Researcher: A tryptophan stands at one end of a helical face of our target, a mobile element-associated protein, with a run of acidic residues beside it. The binder is an 83-residue minibinder.

Target sequence: MNWETKSLIEDVDIIKEKINDAVTTFGWFDDEYFTHDSGHHLTKDEILKHGCKYHEHRRYITQHINLLNMYLKELDTVLDDIEKASSAKFGDGTDNA

Starting binder: SEEGSMTPEEFKRELDELEELGKEYVENPSEEERKAALARLRRVRIAALLQPPELAEKLFRRAIAIRALFEGDPEEFERKMRR

Predicted starting complex, target first:
């Protein structure tokens, strides 16, 4: 494995870690705010609390989606670079059947 | 809530202080100090995730790295900070 390929594989590993970090924070959000079993009927105070936090919670969800989409785009770029590096070593990828 | 309104100076001050507390924790573990620091770190992470995406990424990932100090893993902290 040459130096360029090792560098690209390291880039994939970094992006994977970013995704793991975002999933971890989203899991903490889920655990913190959705603590009841599915059979639990919310009290008036719980309904009010969730209602007061609606916009903040939505921003959280949207931000996690944004970050994950950002990281998936970064991954697409690195995978494309790996494909180009692989094609250069093997000549073109088109052969007669 | 006030978590979503931290300034850049407040983020830097909190994360710098929590990092130093984490380094002290590695040398002198205390469950009471760990619990208090993790609560502060959670608040910073929550506020960070409400920032624009580019800033949010830097802040919340630093917060996760600092958390490694409070898990007793300074090598993991250094590894994440270099990436």
């Amino acid at each position: 494995m040459n130096w360029e390929t090792k560098s690209l594989i390291e880039d994939v590993d970094i992006i994977k870690e970013k995704i793991n970090d975002a999933v971890t924070t989203f899991g903490w959000f889920d655990d913190e705010y959705f603590t009841h079993d599915s059979g639990h009927h919310l009290t008036k105070d719980e309904i009010l609390k969730h209602g007061c936090k609606y916009h903040e919670h939505r921003r959280y969800i949207t931000q996690h989606i944004n970050l994950l989409n950002m990281y998936l785009k970064e991954l697409d770029t690195v995978l494309d670079d790996i494909e180009k590096a692989s094609s250069a070593k093997f000549g073109d990828g088109t052969d007669n059947a | 809530s006030e978590e979503g309104s931290m300034t850049p100076e407040e983020f830097k001050r909190e994360l710098d202080e929590l990092e130093e507390l984490g380094k002290e924790y590695v040398e002198n573990p205390s469950e009471e100090e760990r619990k208090a620091a993790l609560a502060r770190l959670r608040r910073v992470r929550i506020a960070a995730l409400l920032q624009p995406p580019e800033l949010a990424e830097k802040l919340f990932r630093r917060a996760i790295a600092i958390r490694a100090l409070f898990e007793g893993d300074p090598e993991e902290f250094e590894r994440k900070m270099r990436r």

How do they meet?

Modeller: Every structure and binding outcome here comes from computation, not experiment. The binder's second helix lies against target W28, E32 and Y60. Its third sets F60 and I64 around target T25, while binder R79, K80 and R83 face the target's acidic strip of E10, D13, E17 and D21.

Researcher: Each step mutates the current lead, the best binder so far. Predict the consequence of L50I, Q51E and A63I for target engagement.

Modeller: Probably stronger engagement, and this becomes the current lead. A63 has no steady partner, whereas I63 reaches target W28. Position 50 still rests on target R59 but loses its backbone hydrogen bond there and its contact with Y60. Position 51 keeps its backbone bond to target Q63. Covering the tryptophan plausibly helps, though no mutation is isolated.

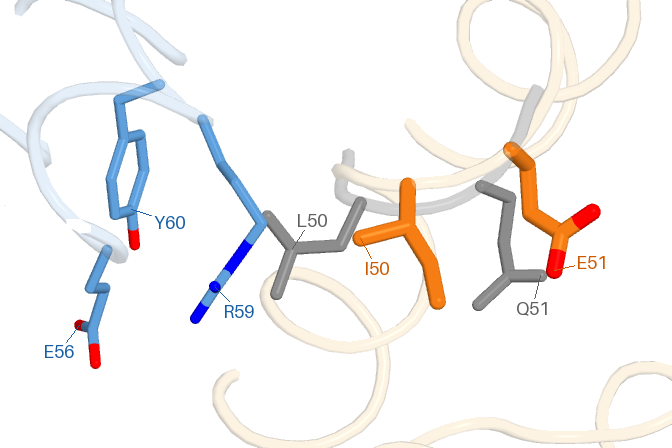
L50I and Q51E near target E56, R59 and Y60, with old side chains gray, new ones orange and target residues blue. Each close-up shows one of several predicted models, with close polar atoms joined by dashes; a bond that most other predictions lack is treated as absent in the text.

Researcher: What would you expect from A48V with M81A?

Modeller: Expect roughly unchanged binding, so neither is kept. Position 48 bonds to target Q63 through its backbone, which valine does as well as alanine. Position 81 has no steady target contact either way.

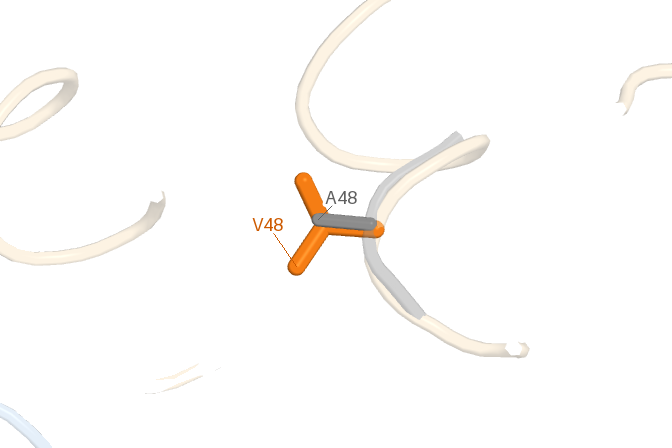
A48V, with no target residue near enough to draw.

Researcher: How would you characterise the impact of V26A and A48V on the bound state?

Modeller: It is predicted to be essentially unaltered, and the lead stays. Binder position 26 has no steady partner before or after, and V48 again preserves the backbone bond to target Q63.

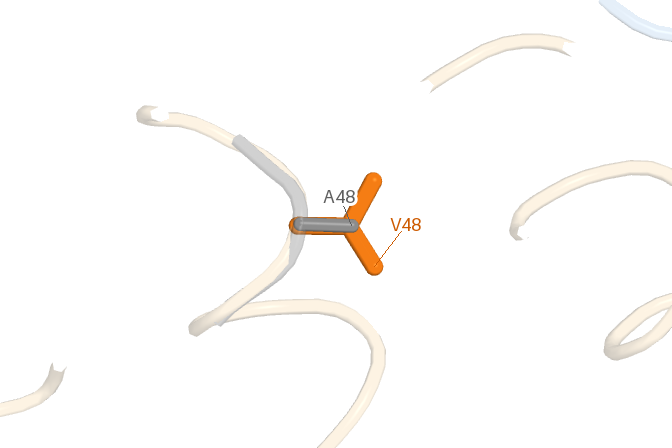
A48V, shown without target residues because none lies close enough.

Researcher: Is binding better after P53W, E57W and R61K, or not?

Modeller: Not. It's predicted to be worse. Binder E57 has a salt bridge to target K18 and a hydrogen bond to Y71, while tryptophan merely leans on K18. K61 loses the arginine's bridges to target E17 and D21. W53 stays on target M70 and trades N66 for L67. The lost charge pairs are a likely cost.

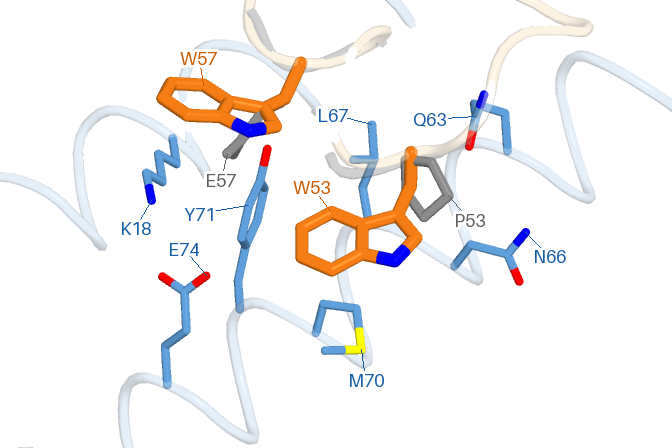
E57W and P53W near target K18, L67, M70 and Y71.

Researcher: What's the effect of I64K and K80Y on binding?

Modeller: Negative, and strongly so in the prediction, which finds no reliable bound arrangement. In the lead, I64 nestles among target D21, T24, T25 and W28, and binder K80 pairs with E17 and D21. Putting a charge in that snug spot while removing one from the acidic strip could explain it.

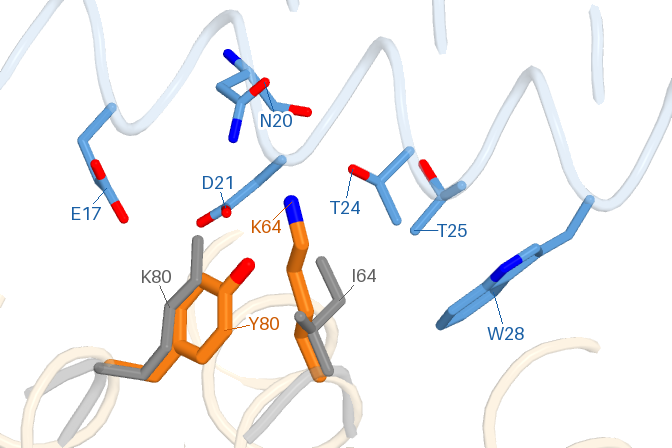
I64K and K80Y laid onto the earlier design's pose, near target E17, D21, T25 and W28.

Researcher: Predict what I50L, E54Y and R67E do to engagement.

Modeller: Probably weaker engagement. L50 still contacts target R59, but Y54 only grazes target M70, where the glutamate rests. Position 67 stays on target W28 with its charge reversed, which may suit this acidic face poorly. The contacts don't single out a cause.

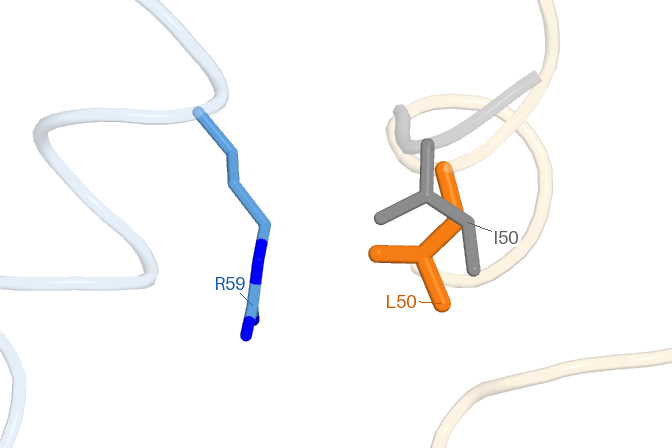
I50L beside target R59.

Researcher: What would you expect if R42Y and I50L were applied?

Modeller: Expect about the same binding, so the lead stands. R42 bridges to target E32 and E56 and hydrogen-bonds to Y33, whereas tyrosine offers just a hydrogen bond to E56. L50 stays on target R59. New packing by binder R45 and I46 against target Y60 may compensate.

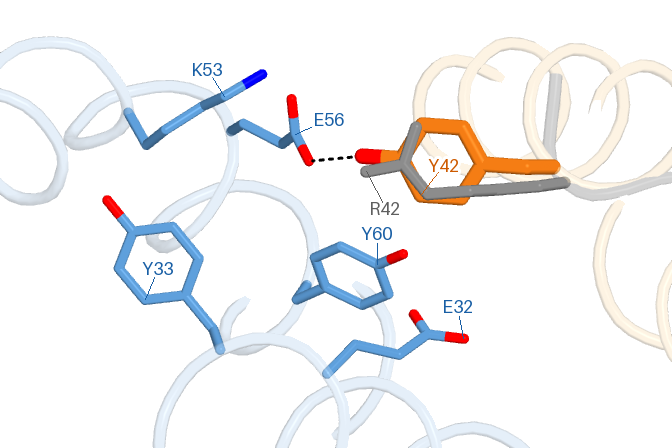
R42Y near target E32, Y33, E56 and Y60.

Researcher: How do P53L, R61K and R67N affect the bound state?

Modeller: It is predicted to be greatly destabilised, with no trustworthy placement from which to read new contacts. In the lead, P53 sits on target N66 and M70, R61 pairs with target E17 and D21, and R67 lies on target W28. Disturbing these separate patches together may be too much.

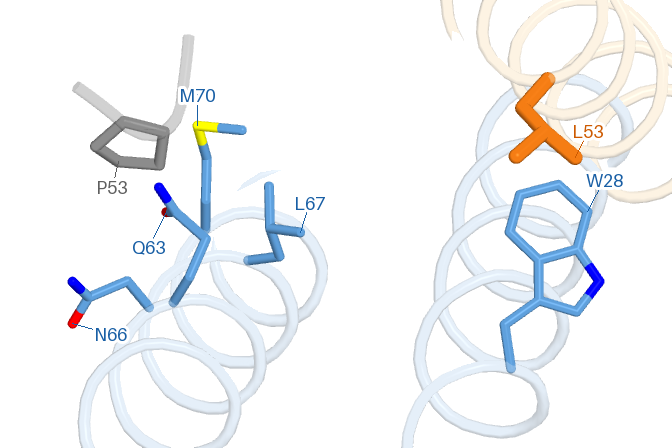
P53L laid onto the earlier design's pose, with target W28, Q63, N66, L67 and M70.

Researcher: Is binding better after R45L and L49Q?

Modeller: No, it's predicted to be far worse. L45 still packs against target W28, but cannot make the arginine's salt bridge to E32 or hydrogen bond to Y60. Q49 holds on to target Y60 and Q63 but leaves R59. The lost polar bonds and a polar amide replacing a greasy leucine could both contribute.

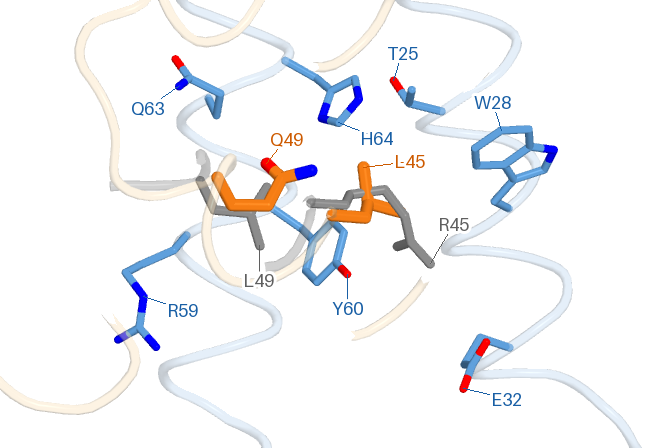
L49Q and R45L near target W28, E32, R59, Y60 and Q63.

Researcher: What's the effect of F60Y with R61E?

Modeller: Negative, as modelled. The new tyrosine keeps the phenylalanine's contacts with target T25 and L67, though not Q63. Binder E61 gives up the bridges to target E17 and D21 and puts a negative charge beside D21. That repulsion seems the likelier problem.

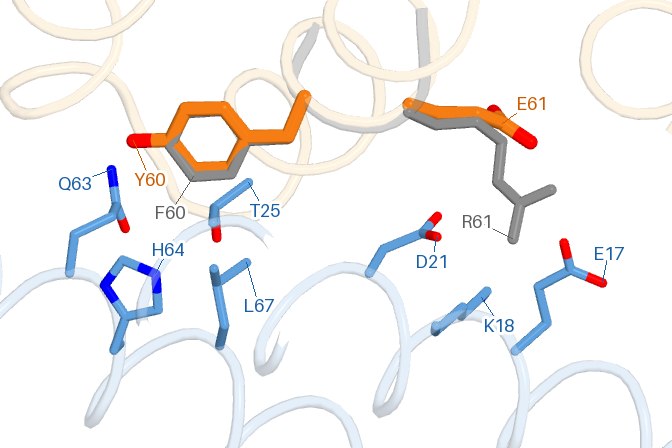
F60Y and R61E near target E17, D21, T25 and L67.

Researcher: Predict the consequence of P53L, R67K and R83K.

Modeller: Probably much weaker engagement. L53 adds target L67 to the proline's contacts, yet binder E54 and E57 come away from target M70. K67 stays on target W28, and K83 loses the arginine's bridge to target D13. Replacing proline may shift the start of the third helix, though the other mutations could share the cost.

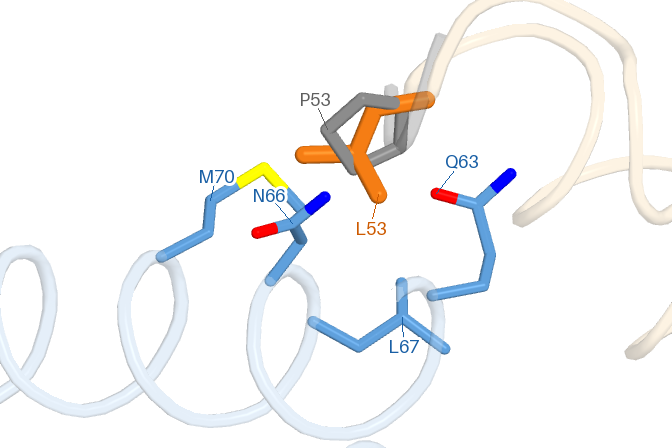
P53L near target Q63, N66, L67 and M70.

Researcher: What would you expect from I46R, P52G and R83V?

Modeller: Expect far weaker binding, with no dependable model of the complex. In the lead, I46 only brushes target E56 and Y60, P52 brushes target Q63, and R83 pairs with target D13. Those modest contacts hardly explain the drop. A crowding arginine or a loop loosened by glycine might.

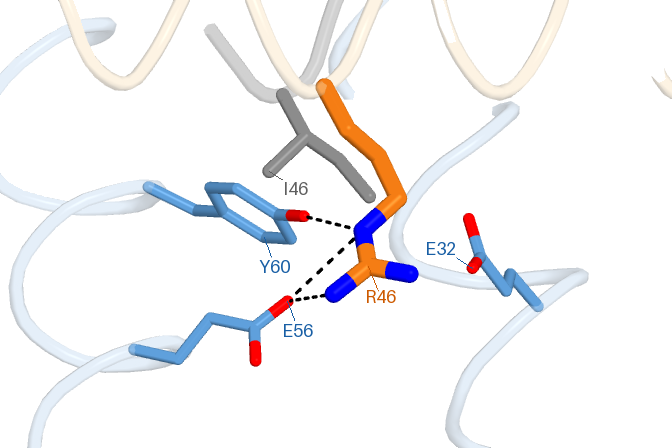
I46R near target E32, E56 and Y60.

Researcher: How would you characterise the bound state after I50D, F60Y and K80Q?

Modeller: About unaltered in the prediction, so none is carried forward. D50 turns packing against target R59 into a salt bridge, while Q80 loses the lysine's bridges to target E17 and D21, so the effects may offset. The tyrosine again sits on target T25 and L67, and its tolerance here points to R61E as the earlier liability.

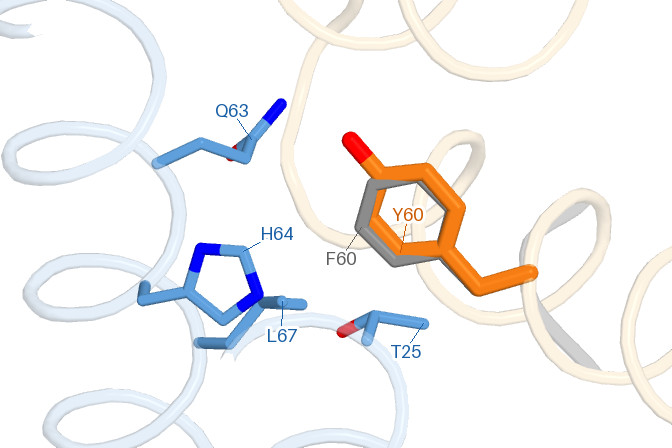
F60Y near target T25, Q63, H64 and L67.

Researcher: Is binding better with I46R and I64R, or not?

Modeller: Not. It's predicted to be far worse, and the binder cannot be placed with confidence. Arginine replaces both the light touch of I46 on target E56 and Y60 and the close fit of I64 by target T25 and W28. Position 64 may reject long charged chains, but I46R also appears in an earlier large loss.

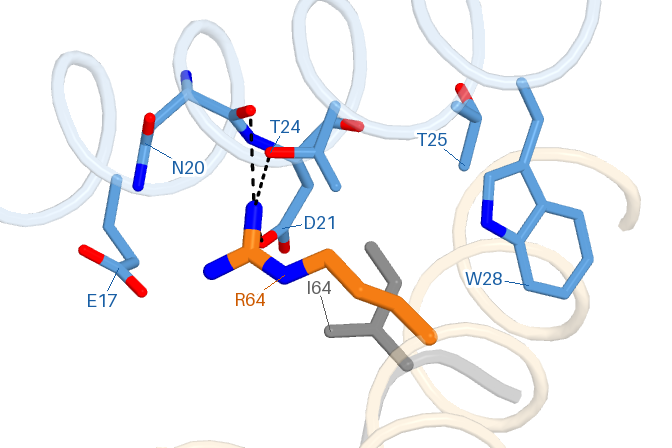
I64R near target D21, T24, T25 and W28.

Researcher: What's the effect of R45Y and P53I?

Modeller: Negative, by prediction. Y45 stays on target W28 and bonds to the backbone of T25, but gives up the arginine's links to E32 and Y60. I53 adds target L67 to the proline's N66 and M70. The new contacts apparently fail to replace what arginine or proline provides.

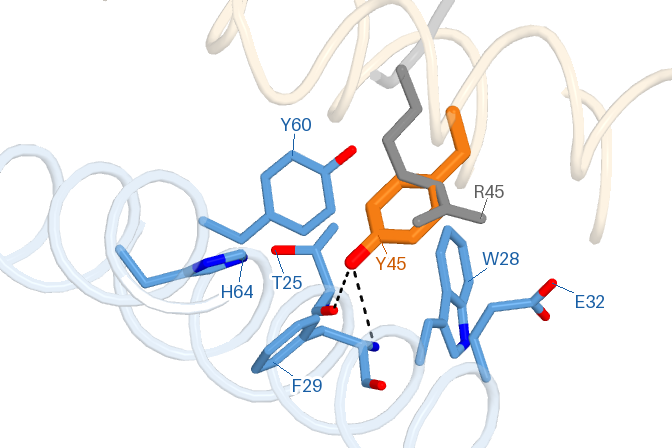
R45Y near target T25, W28, E32 and Y60.

Researcher: Predict how P53F and K80D change engagement.

Modeller: Probably far weaker engagement. F53 spreads beyond the proline's patch onto target Q63 and L67, while binder E54 and E57 again leave target M70. D80 loses the bridges to target E17 and D21. Since glutamine is tolerated there in another combination, I suspect the reversed charge, the bulk at 53, or both.

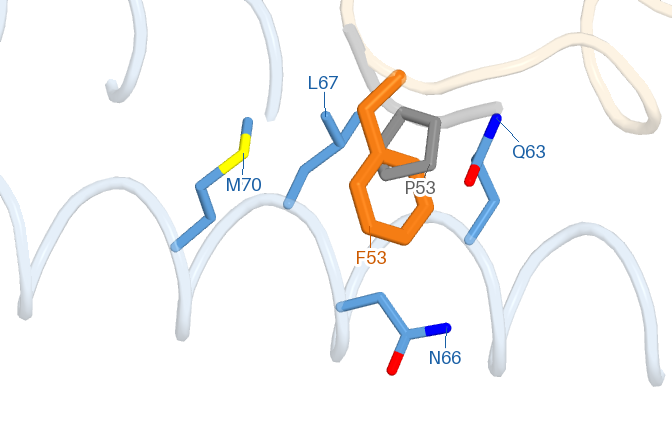
P53F near target Q63, N66, L67 and M70.

Researcher: What would you expect with R42G, A48G and P52Y?

Modeller: Expect much weaker binding. None of the new residues holds a steady contact, so position 42 lets go of target E32, Y33 and E56, and positions 48 and 52 of target Q63. Binder L49 and E51 also lose their backbone bonds to Q63, suggesting that the end of the second helix and its loop have moved.

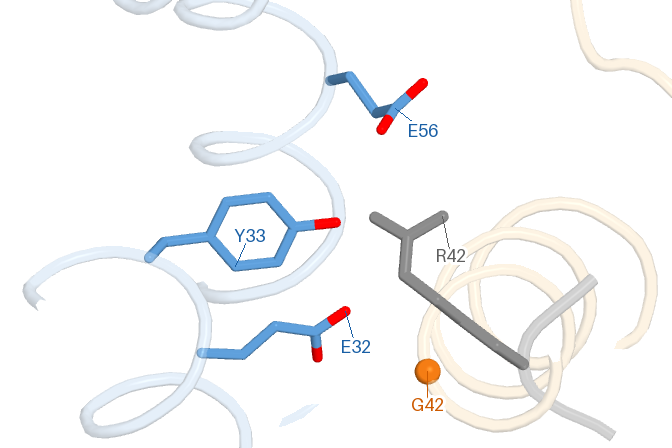
R42G near target E32, Y33 and E56.

Researcher: What is the impact of E54W and R83K on the bound state?

Modeller: It is modelled as roughly unaltered, and the lead remains. W54 only skims target M70, and K83 swaps the bridge to target D13 for glancing contacts with D13, I14 and E17. Neither original contact seems essential.

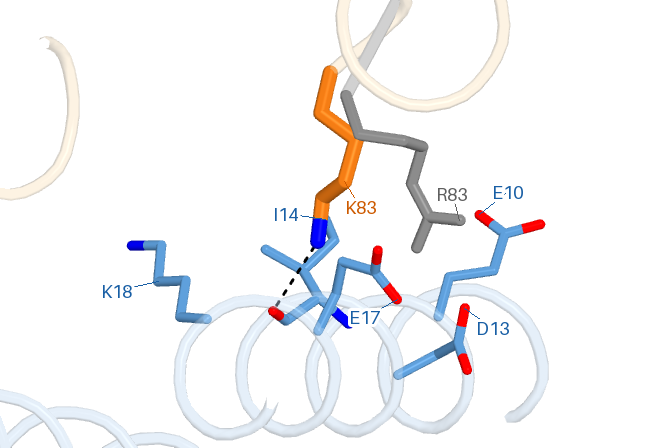
R83K near target E10, D13, I14 and E17.

Researcher: Is binding better after I46G and A48V, or not?

Modeller: Better, yes, in the prediction, and this becomes the current lead. G46, like the isoleucine, only brushes target Y60, but V48 now packs against that ring while keeping its backbone bond to target Q63. Binder I50 gains a backbone bond to Q63, and binder F60 reaches target D21 and A22, although binder R42 and R45 lose some polar links. A48V makes little difference in its earlier pairings, so trimming position 46 may be what lets the binder settle differently.

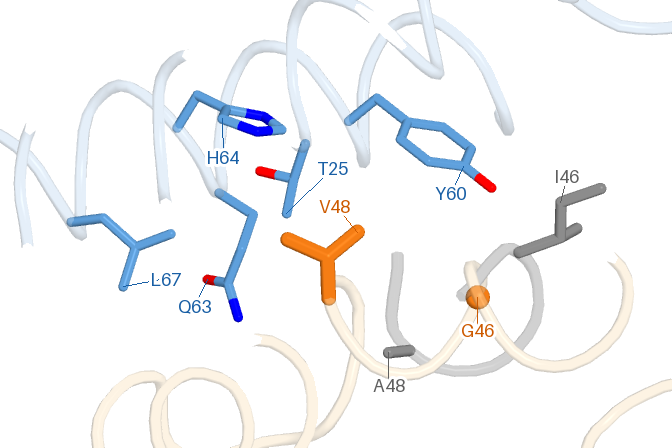
A48V and I46G, with the old binder laid onto the new pose, near target T25, Y60, Q63 and H64.

Researcher: Which design is best overall?

Modeller: The one carrying I46G, A48V, L50I, Q51E and A63I. Its predicted binding is far better than the starting binder's, and its interface is modelled with confidence.

Final binder: SEEGSMTPEEFKRELDELEELGKEYVENPSEEERKAALARLRRVRGAVLIEPPELAEKLFRRIIAIRALFEGDPEEFERKMRR

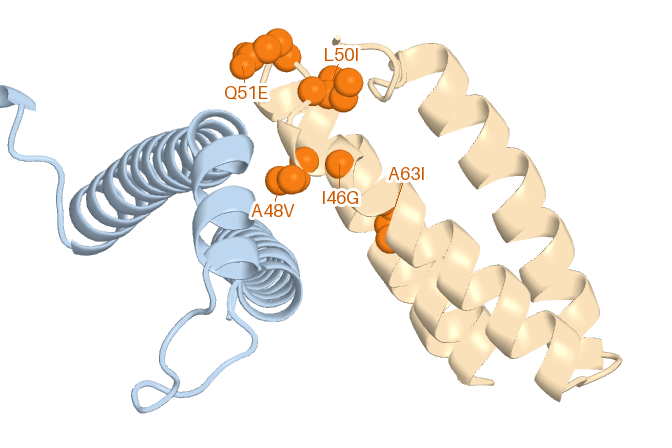
The final complex, with the target pale blue, the binder pale orange and side chains that differ from the start as orange spheres.

Researcher: So what does this target want from a binder?

Modeller: The predictions favor a nonpolar centre: binder F60 on target A22, T25 and L67, binder I63 and I64 around target W28, and binder V48 and L49 on target Y60. They favor glycine at 46 alongside that valine, a backbone able to hydrogen-bond to target Q63, and a compact proline at 53 by target M70.

Around that centre they favor complementary charges, with binder R61, R79, K80 and R83 along the acidic strip, binder E57 by target K18 and Y71, and binder R42 and R45 by target E32 and W28. Binder positions 42, 50, 54, 80 and 83 tolerate some substitution, and 60 can take tyrosine.

They disfavor acids at binder positions 61, 67 and 80, positive charges at 46 and 64, larger residues at 53, and replacing R45 or P52. Each of those mutations arrives with others, so these are inferences from combinations.